Biochemist: The target is a Streptomyces EcoEI R protein C-terminal domain-containing protein: MPEQNESGHKLAGRLYATMRVLKSLTEPSGPKPAGDEELTGQDSPRERVQALKLDLFNDLVATVQKGRHAKAVDEMFRAMPALVPRQSVAFDKNLGERGLAEFNAGYRAQLADLKEAFPELVE

The starting binder is a nanobody: QVQLVETGGGLVQAGGSLRLSCATSGFTFNFFFAGWYRQAPGKERELVASIYFDGRTEYADSVKGRFTISRDNAKNTISLEMNSLKPDDTAVYYCNILDLELLEFANWGQGTQVTVSS

Co-folded model of the target and the binder:
């Protein structure tokens, strides 16, 4: 995992981007995350992730069983532990101005990486 | 709330084997990721073996081919089989898990000491 010098807010942004893409796979007619999207507001990373209402076990097992994105889901799942901040404050506290900027930086960087690896999953 | 208890450590001669066990307790054994870590005196804790919810495993280069991580869902345990042990494997070994629904690592347990004599 090459992000050892990334802040907890950047890691949380990467995690959120990953979970947004995973959520989009459970809603085939919904919009895909856009790589130029700018996130706003003060909600903590945990609140944003919770608002996705993604049931990682049940929703994604069903998606993998239906087949088309199994490799992409597998790679995103395997990457996720490194994206969970070990210090809870970065994940649990509302974002200030600097935290939001770092969160957006991580979010966009992750979407760029995912678009390179799996172009069909990111707009 | 998940609690972790590591057991199975001890003193063993180089070339020997040990099997560590990590007991988990709580209402669910739905982890996304579980790992065995070790910390030698004066060094940082390092991840040596990983297992994911789908059964895939990963290993640090220093232990690949010698260590095997496994899970037993019926007993809610994660095990680490360590073969061909070397003095450099001497450390306190810890397990940890990432809960699937909470996206939160468990608190570290006390660990279990592994000492490999030459």
């Amino acid at each position: 995992m090459p992000e050892q010098n990334e802040s907890g807010h950047k890691l949380a942004g990467r995690l959120y981007a990953t979970m947004r893409v995973l959520k989009s796979l459970t809603e085939p007619s919904g919009p895909k995350p856009a790589g130029d999207e700018e996130l706003t507001g003060q909600d903590s990373p945990r609140e944003r992730v919770q608002a996705l209402k993604l049931d990682l076990f049940n929703d994604l097992v069903a998606t993998v069983q239906k087949g088309r994105h199994a490799k992409a889901v597998d790679e995103m799942f395997r990457a996720m532990p490194a994206l969970v901040p070990r210090q809870s404050v970065a994940f649990d506290k509302n974002l200030g101005e600097r935290g939001l900027a770092e969160f957006n930086a991580g979010y966009r960087a992750q979407l760029a990486d995912l678009k390179e690896a799996f172009p069909e999953l990111v707009e | 709330q998940v609690q972790l208890v590591e057991t199975g450590g001890g003193l063993v001669q180089a070339g020997g084997s040990l099997r560590l066990s990590c007991a988990t307790s709580g209402f669910t054994f739905n982890f996304f990721f579980a790992g065995w870590y070790r910390q030698a005196p004066g060094k940082e804790r390092e991840l040596v073996a990983s297992i994911y919810f789908d059964g895939r495993t990963e290993y640090a280069d220093s232990v690949k081919g010698r260590f095997t991580i496994s899970r037993d869902n019926a007993k809610n345990t994660i095990s680490l089989e360590m073969n061909s042990l070397k003095p450099d494997d001497t450390a306190v070994y810890y397990c940890n898990i990432l809960d699937l629904e909470l996206l939160e690592f468990a608190n570290w347990g006390q660990g279990t000491q592994v000492t490999v004599s030459s």

Where do they meet?

Structural biologist: The binder's CDR loops cover a hydrophobic helical surface including target Phe57, Phe77 and Pro81, with charged Arg46, Asp74 and Arg78 nearby. A target loop adds Val84 and Arg86. Numbering is sequential along each chain, without an antibody scheme. Every structure and outcome here is computed, not measured.

Biochemist: Binder Glu58 forms a salt bridge with target Arg78. Does the mutation Glu58Lys favour or disfavour binding?

Structural biologist: It is predicted to disfavour binding. No reliable pose emerges, perhaps because reversing the charge turns attraction into repulsion.

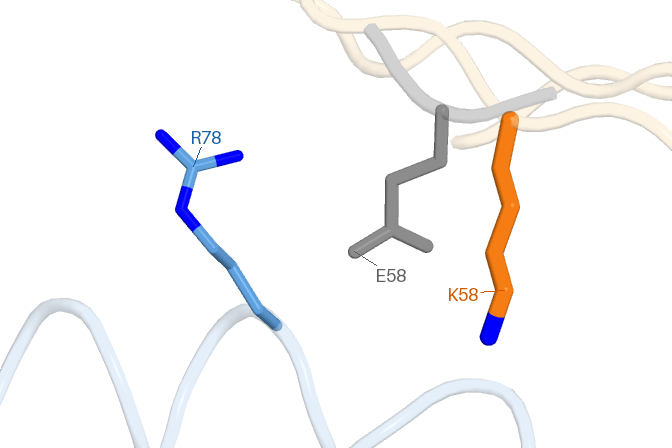
Glu58Lys beside target Arg78, with the old side chain gray, the new one orange and target residues blue. Each close-up shows one of several predicted models, with close polar atoms joined by dashes; the text follows the consensus of the predictions, so the two can differ.

Biochemist: Binder Tyr52 touches target Arg78 and Pro81 and hydrogen-bonds to that arginine's backbone. How does Tyr52Phe/Glu58Lys alter the interaction?

Structural biologist: The predicted interaction is diminished, and the placement uncertain. Removing the hydroxyl apparently cannot offset the charge reversal.

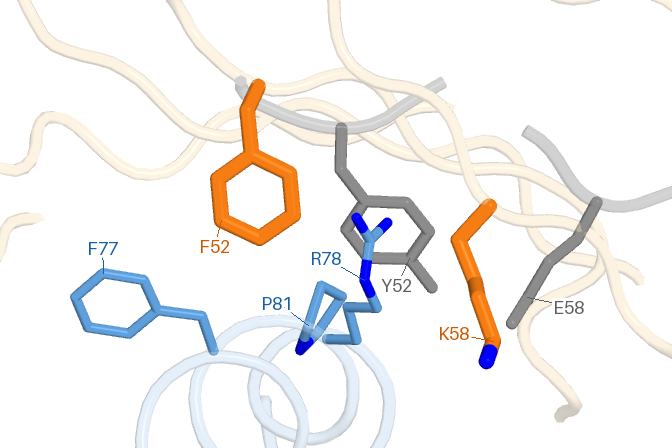
Tyr52Phe/Glu58Lys with target Phe77, Arg78 and Pro81.

Biochemist: Binder Phe32 contacts target Phe77, Met80 and Pro81; binder Leu98, target Pro81 and Val84; binder Leu103, target Met19. Does Phe32Val/Leu98Tyr/Leu103Val bind less or more avidly than the running best?

Structural biologist: Less avidly, by prediction, with no dependable pose. The valines may leave gaps and the tyrosine may crowd its neighbours, but their effects are not separated.

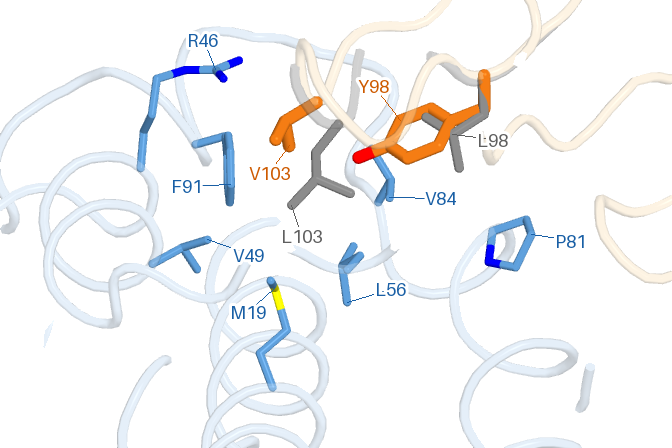
Leu103Val and Leu98Tyr overlaid on the earlier pose, near target Met19, Pro81 and Val84.

Biochemist: Binder Arg56 pairs with target Asp74 and lies against Arg78, while binder Phe105 covers target Val84 and Arg86. Verdict on Phe32Glu/Arg56Glu/Phe105Met?

Structural biologist: Computed to be detrimental, with the arrangement unresolved. One possible cost is putting glutamate against the hydrophobic patch that binder Phe32 covers.

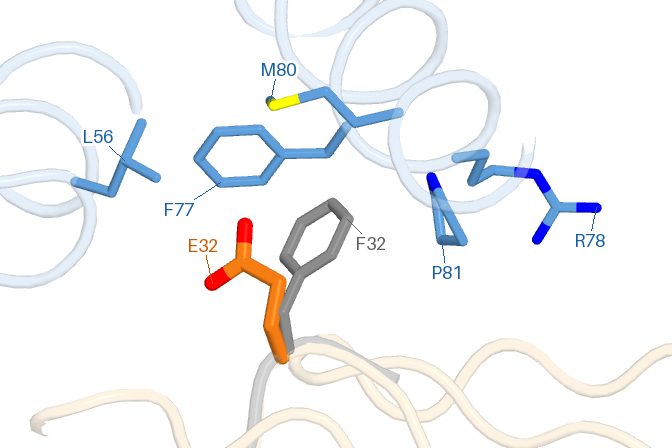
Phe32Glu overlaid on the earlier pose, near target Phe77, Met80 and Pro81.

Biochemist: Binder Asp54 sits near like-charged target Asp74, and binder Leu102 hydrogen-bonds through its backbone to target Arg46. Does Asp54Thr/Leu102Gly/Leu103Tyr favour or disfavour binding?

Structural biologist: It disfavours modelled binding and yields no trustworthy pose. A loop loosened by glycine, or a bulky tyrosine beside target Met19, could outweigh any relief of repulsion.

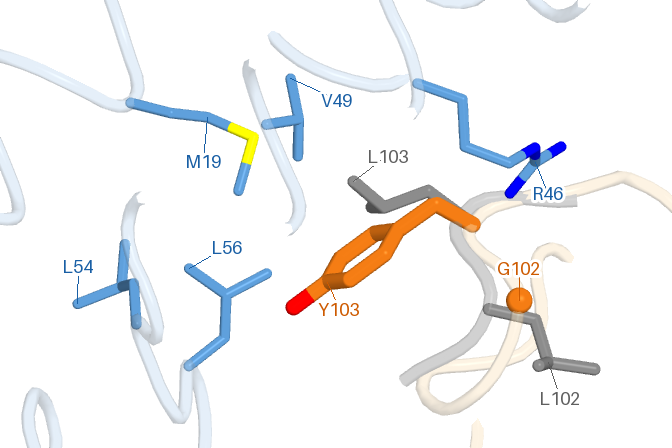
Leu103Tyr and Leu102Gly overlaid on the earlier pose, near target Met19 and Arg46.

Biochemist: Binder Phe33, like Leu98, rests on target Pro81. What does Phe33Ser/Leu98Phe/Leu102Ser do to the interaction?

Structural biologist: It is expected to diminish it, and the binder finds no clear position. Disturbed packing around the proline is plausible, though no single mutation can be blamed.

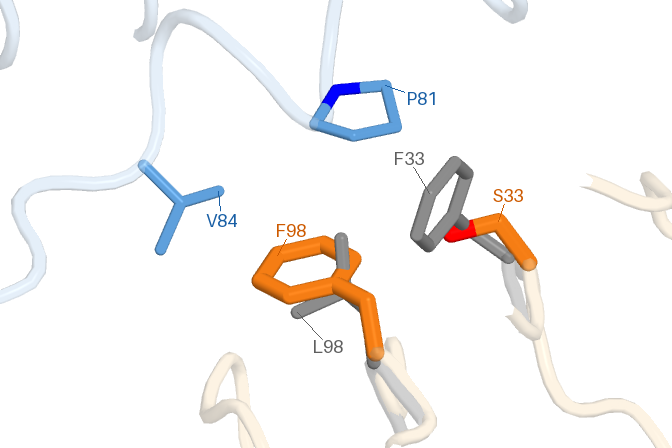
Leu98Phe and Phe33Ser overlaid on the earlier pose, with target Pro81 and Val84.

Biochemist: Phe32Val alone removes the ring touching target Phe77, Met80 and Pro81. Is binding less or more avid?

Structural biologist: Less avid in the prediction, again without a reliable pose. Valine is probably too short to replace that packing. The starting design remains the running best.

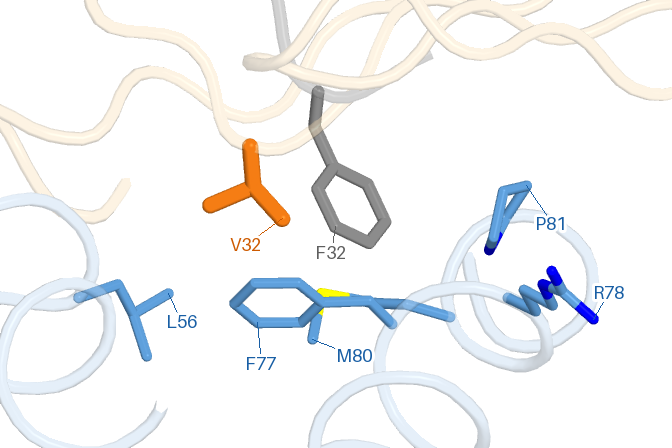
Phe32Val with target Phe77, Met80 and Pro81.

Biochemist: Binder Tyr52, Arg56 and Glu58 all touch target Arg78, and binder Arg56 also bridges to target Asp74. Verdict on Tyr52Phe/Arg56Tyr/Glu58Lys?

Structural biologist: Predicted to be strongly beneficial; this becomes the running best. The pose shifts. Binder Phe52 meets target Phe77, Arg78 and Pro81, binder Tyr56 lies against that arginine, and binder Lys58 hydrogen-bonds to its backbone. Binder framework residues Glu44 and Arg45 engage target Arg86. Binder Phe32 leaves target Met80 and Pro81, and target Asp74 loses both its salt bridge and its closeness to binder Asp54.

Only Arg56Tyr distinguishes this from Tyr52Phe/Glu58Lys, so it makes the difference in that background. It likely replaces repulsion between arginines with aromatic packing, making room for the lysine's charge.

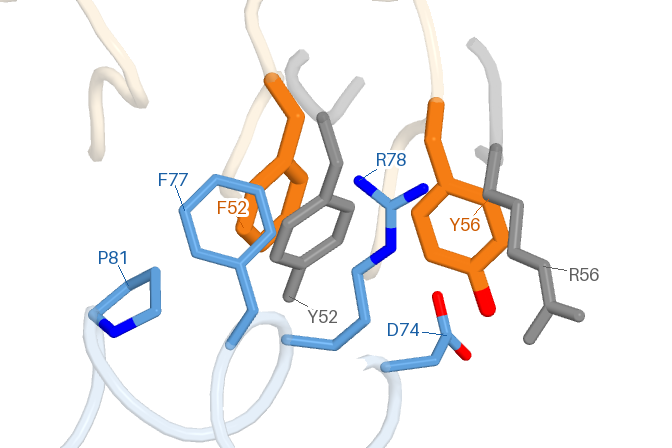
Tyr52Phe and Arg56Tyr with target Asp74, Phe77, Arg78 and Pro81.

Biochemist: Binder Ala34, in CDR1, has no persistent target contact. Does Ala34Met favour or disfavour binding?

Structural biologist: It favours predicted binding and is carried forward. Methionine makes no lasting contact either, and binder Glu44 loses its salt bridge to target Arg86. The contacts do not explain the gain.

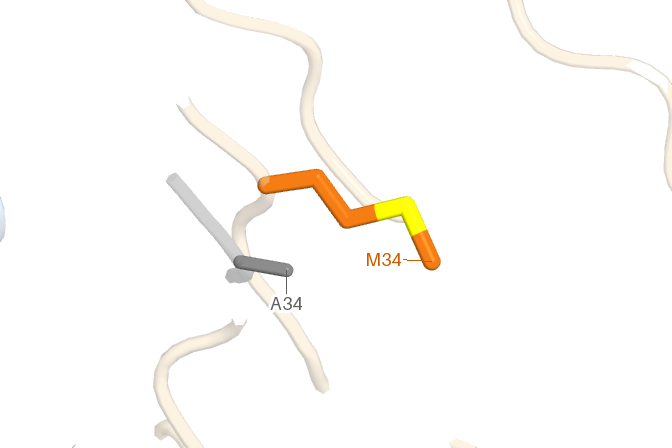
Ala34Met, with no target residue close enough to draw.

Biochemist: In CDR3, binder Leu100 now leans on target Phe77. How does Leu100Asn alter the interaction?

Structural biologist: The modelled interaction is diminished. In a shifted pose, the asparagine touches target Phe57, and binder Phe32 replaces its neighbour Phe31 against target Leu56, Phe57 and Phe77. A polar amide probably suits this oily surface less than leucine does.

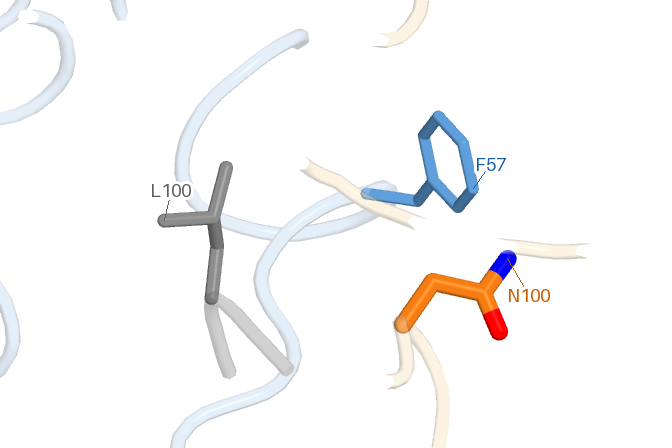
Leu100Asn beside target Phe57, with the old binder overlaid on the new pose.

Biochemist: Binder Phe31 contacts target Leu56, Phe57 and Phe77, while binder Thr57 has no consistent target partner. Does Phe31Tyr/Thr57Ile bind less or more avidly?

Structural biologist: More avidly, as computed, so both mutations join the running best. Binder Tyr31 keeps only target Phe57, and binder Ile57 still lacks a partner. Binder Phe53 and Leu100 gain target Phe57, the leucine also trading target Phe77 for Pro81. This repacking may help, but neither mutation can be credited alone.

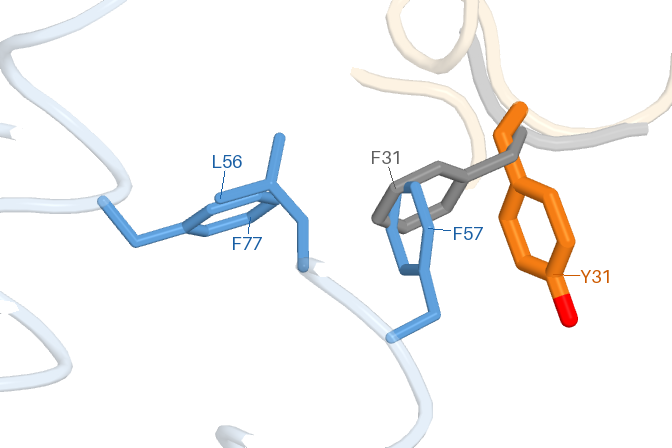
Phe31Tyr with target Leu56, Phe57 and Phe77.

Biochemist: Binder Tyr56 lies against target Arg78. Verdict on Tyr56Asn?

Structural biologist: Severely detrimental in the prediction. Asparagine still touches the arginine, but binder Arg45 loses target Arg86, and binder Leu47 loses target Ala82. The broad ring may hold an orientation that lets the framework engage.

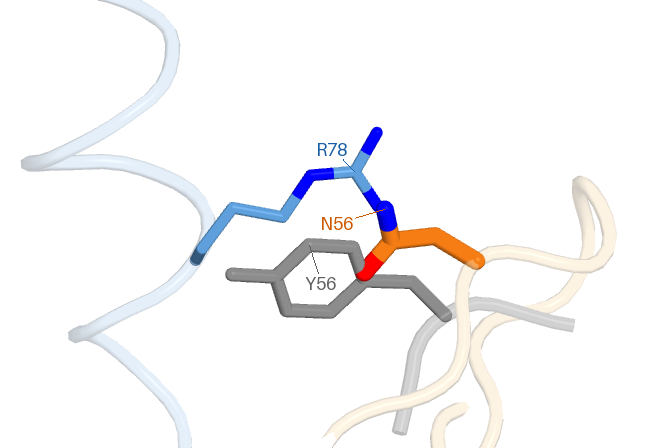
Tyr56Asn beside target Arg78.

Biochemist: Binder Phe52 touches target Phe77, Arg78 and Pro81; binder Leu100, target Phe57 and Pro81; binder Leu102's backbone, target Arg46. Does Phe52Gly/Leu100Arg/Leu102Ile favour or disfavour binding?

Structural biologist: This step is expected to disfavour binding heavily, and no convincing pose remains. Deleting a central ring and pushing a charge into hydrophobic packing are both plausible causes.

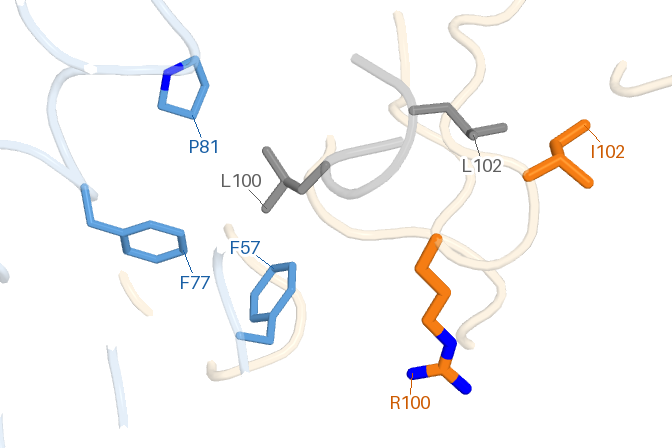
Leu100Arg and Leu102Ile overlaid on the earlier pose, with target Phe57, Phe77 and Pro81.

Biochemist: Binder Phe52 and Tyr56 both contact target Arg78. How does restoring the starting residues, Phe52Tyr/Tyr56Arg, alter the interaction?

Structural biologist: The computed interaction is greatly diminished, with the placement unclear. Binder Arg56 and Lys58 are together again, as in the first two steps, probably concentrating too much positive charge near target Arg78.

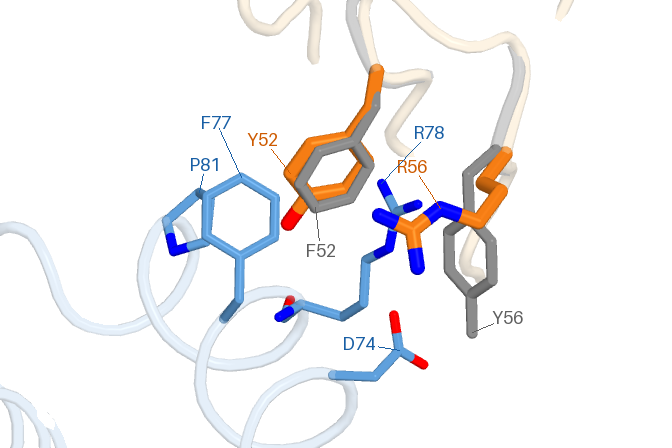
Phe52Tyr/Tyr56Arg overlaid on the earlier pose, with target Asp74, Phe77, Arg78 and Pro81.

Biochemist: Binder Leu103 nestles against target Met19 and Phe91, its backbone hydrogen-bonded to target Arg46. Does Leu103Phe bind less or more avidly?

Structural biologist: Far less avidly, by prediction. The ring additionally reaches target Val49 and Leu56, and the pose shifts. Binder Phe32 gains target Phe77 and Pro81, and binder Glu104 pairs with target Arg46. However, binder Tyr31 leaves target Phe57, while target Arg86 loses its packing with binder Tyr37 and its hydrogen bond to binder Arg45. The larger side chain may lever the binder away from more valuable contacts.

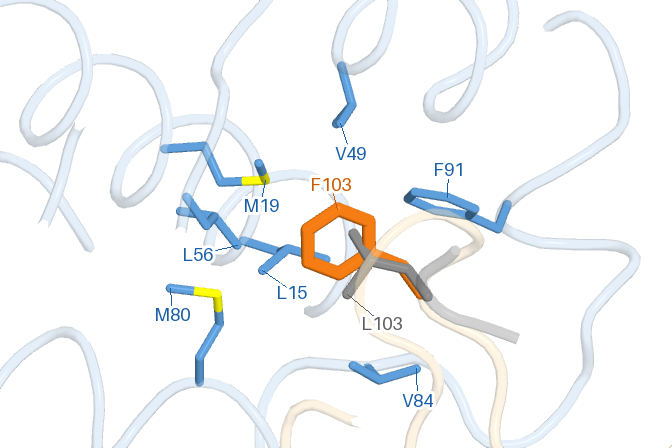
Leu103Phe with target Met19, Val49, Leu56 and Phe91.

Biochemist: Which design is best overall?

Structural biologist: The one carrying Phe31Tyr/Ala34Met/Tyr52Phe/Arg56Tyr/Thr57Ile/Glu58Lys, predicted to be far better than the start, with a confidently modelled interface: QVQLVETGGGLVQAGGSLRLSCATSGFTFNYFFMGWYRQAPGKERELVASIFFDGYIKYADSVKGRFTISRDNAKNTISLEMNSLKPDDTAVYYCNILDLELLEFANWGQGTQVTVSS

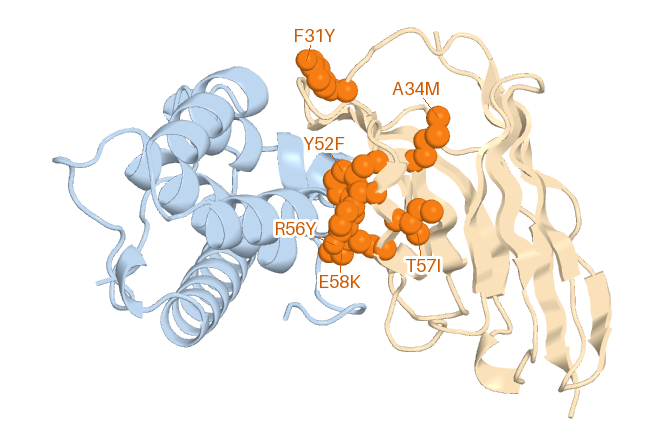
The final complex, with the target pale blue, the binder pale orange and side chains differing from the start as orange spheres.

Biochemist: What does this target want from a binder?

Structural biologist: The predictions favour hydrophobic cover over target Phe57, Phe77 and Pro81, supplied by binder rings at 31, 33, 52 and 53 and leucines at 98 and 100. Around target Arg78, they favour tyrosine at binder position 56, accompanied by a salt bridge from binder Asp54 and a hydrogen bond from Lys58.

Binder position 103 does best as leucine, with the backbone at 102 and 103 holding target Arg46. Binder Tyr37, Arg45, Phe105 and Trp108 surround target Arg86.

They argue against positive charges at both binder positions 56 and 58, a small amide at 56, polar side chains at 100 and extra bulk at 103, even when that bulk adds local contacts.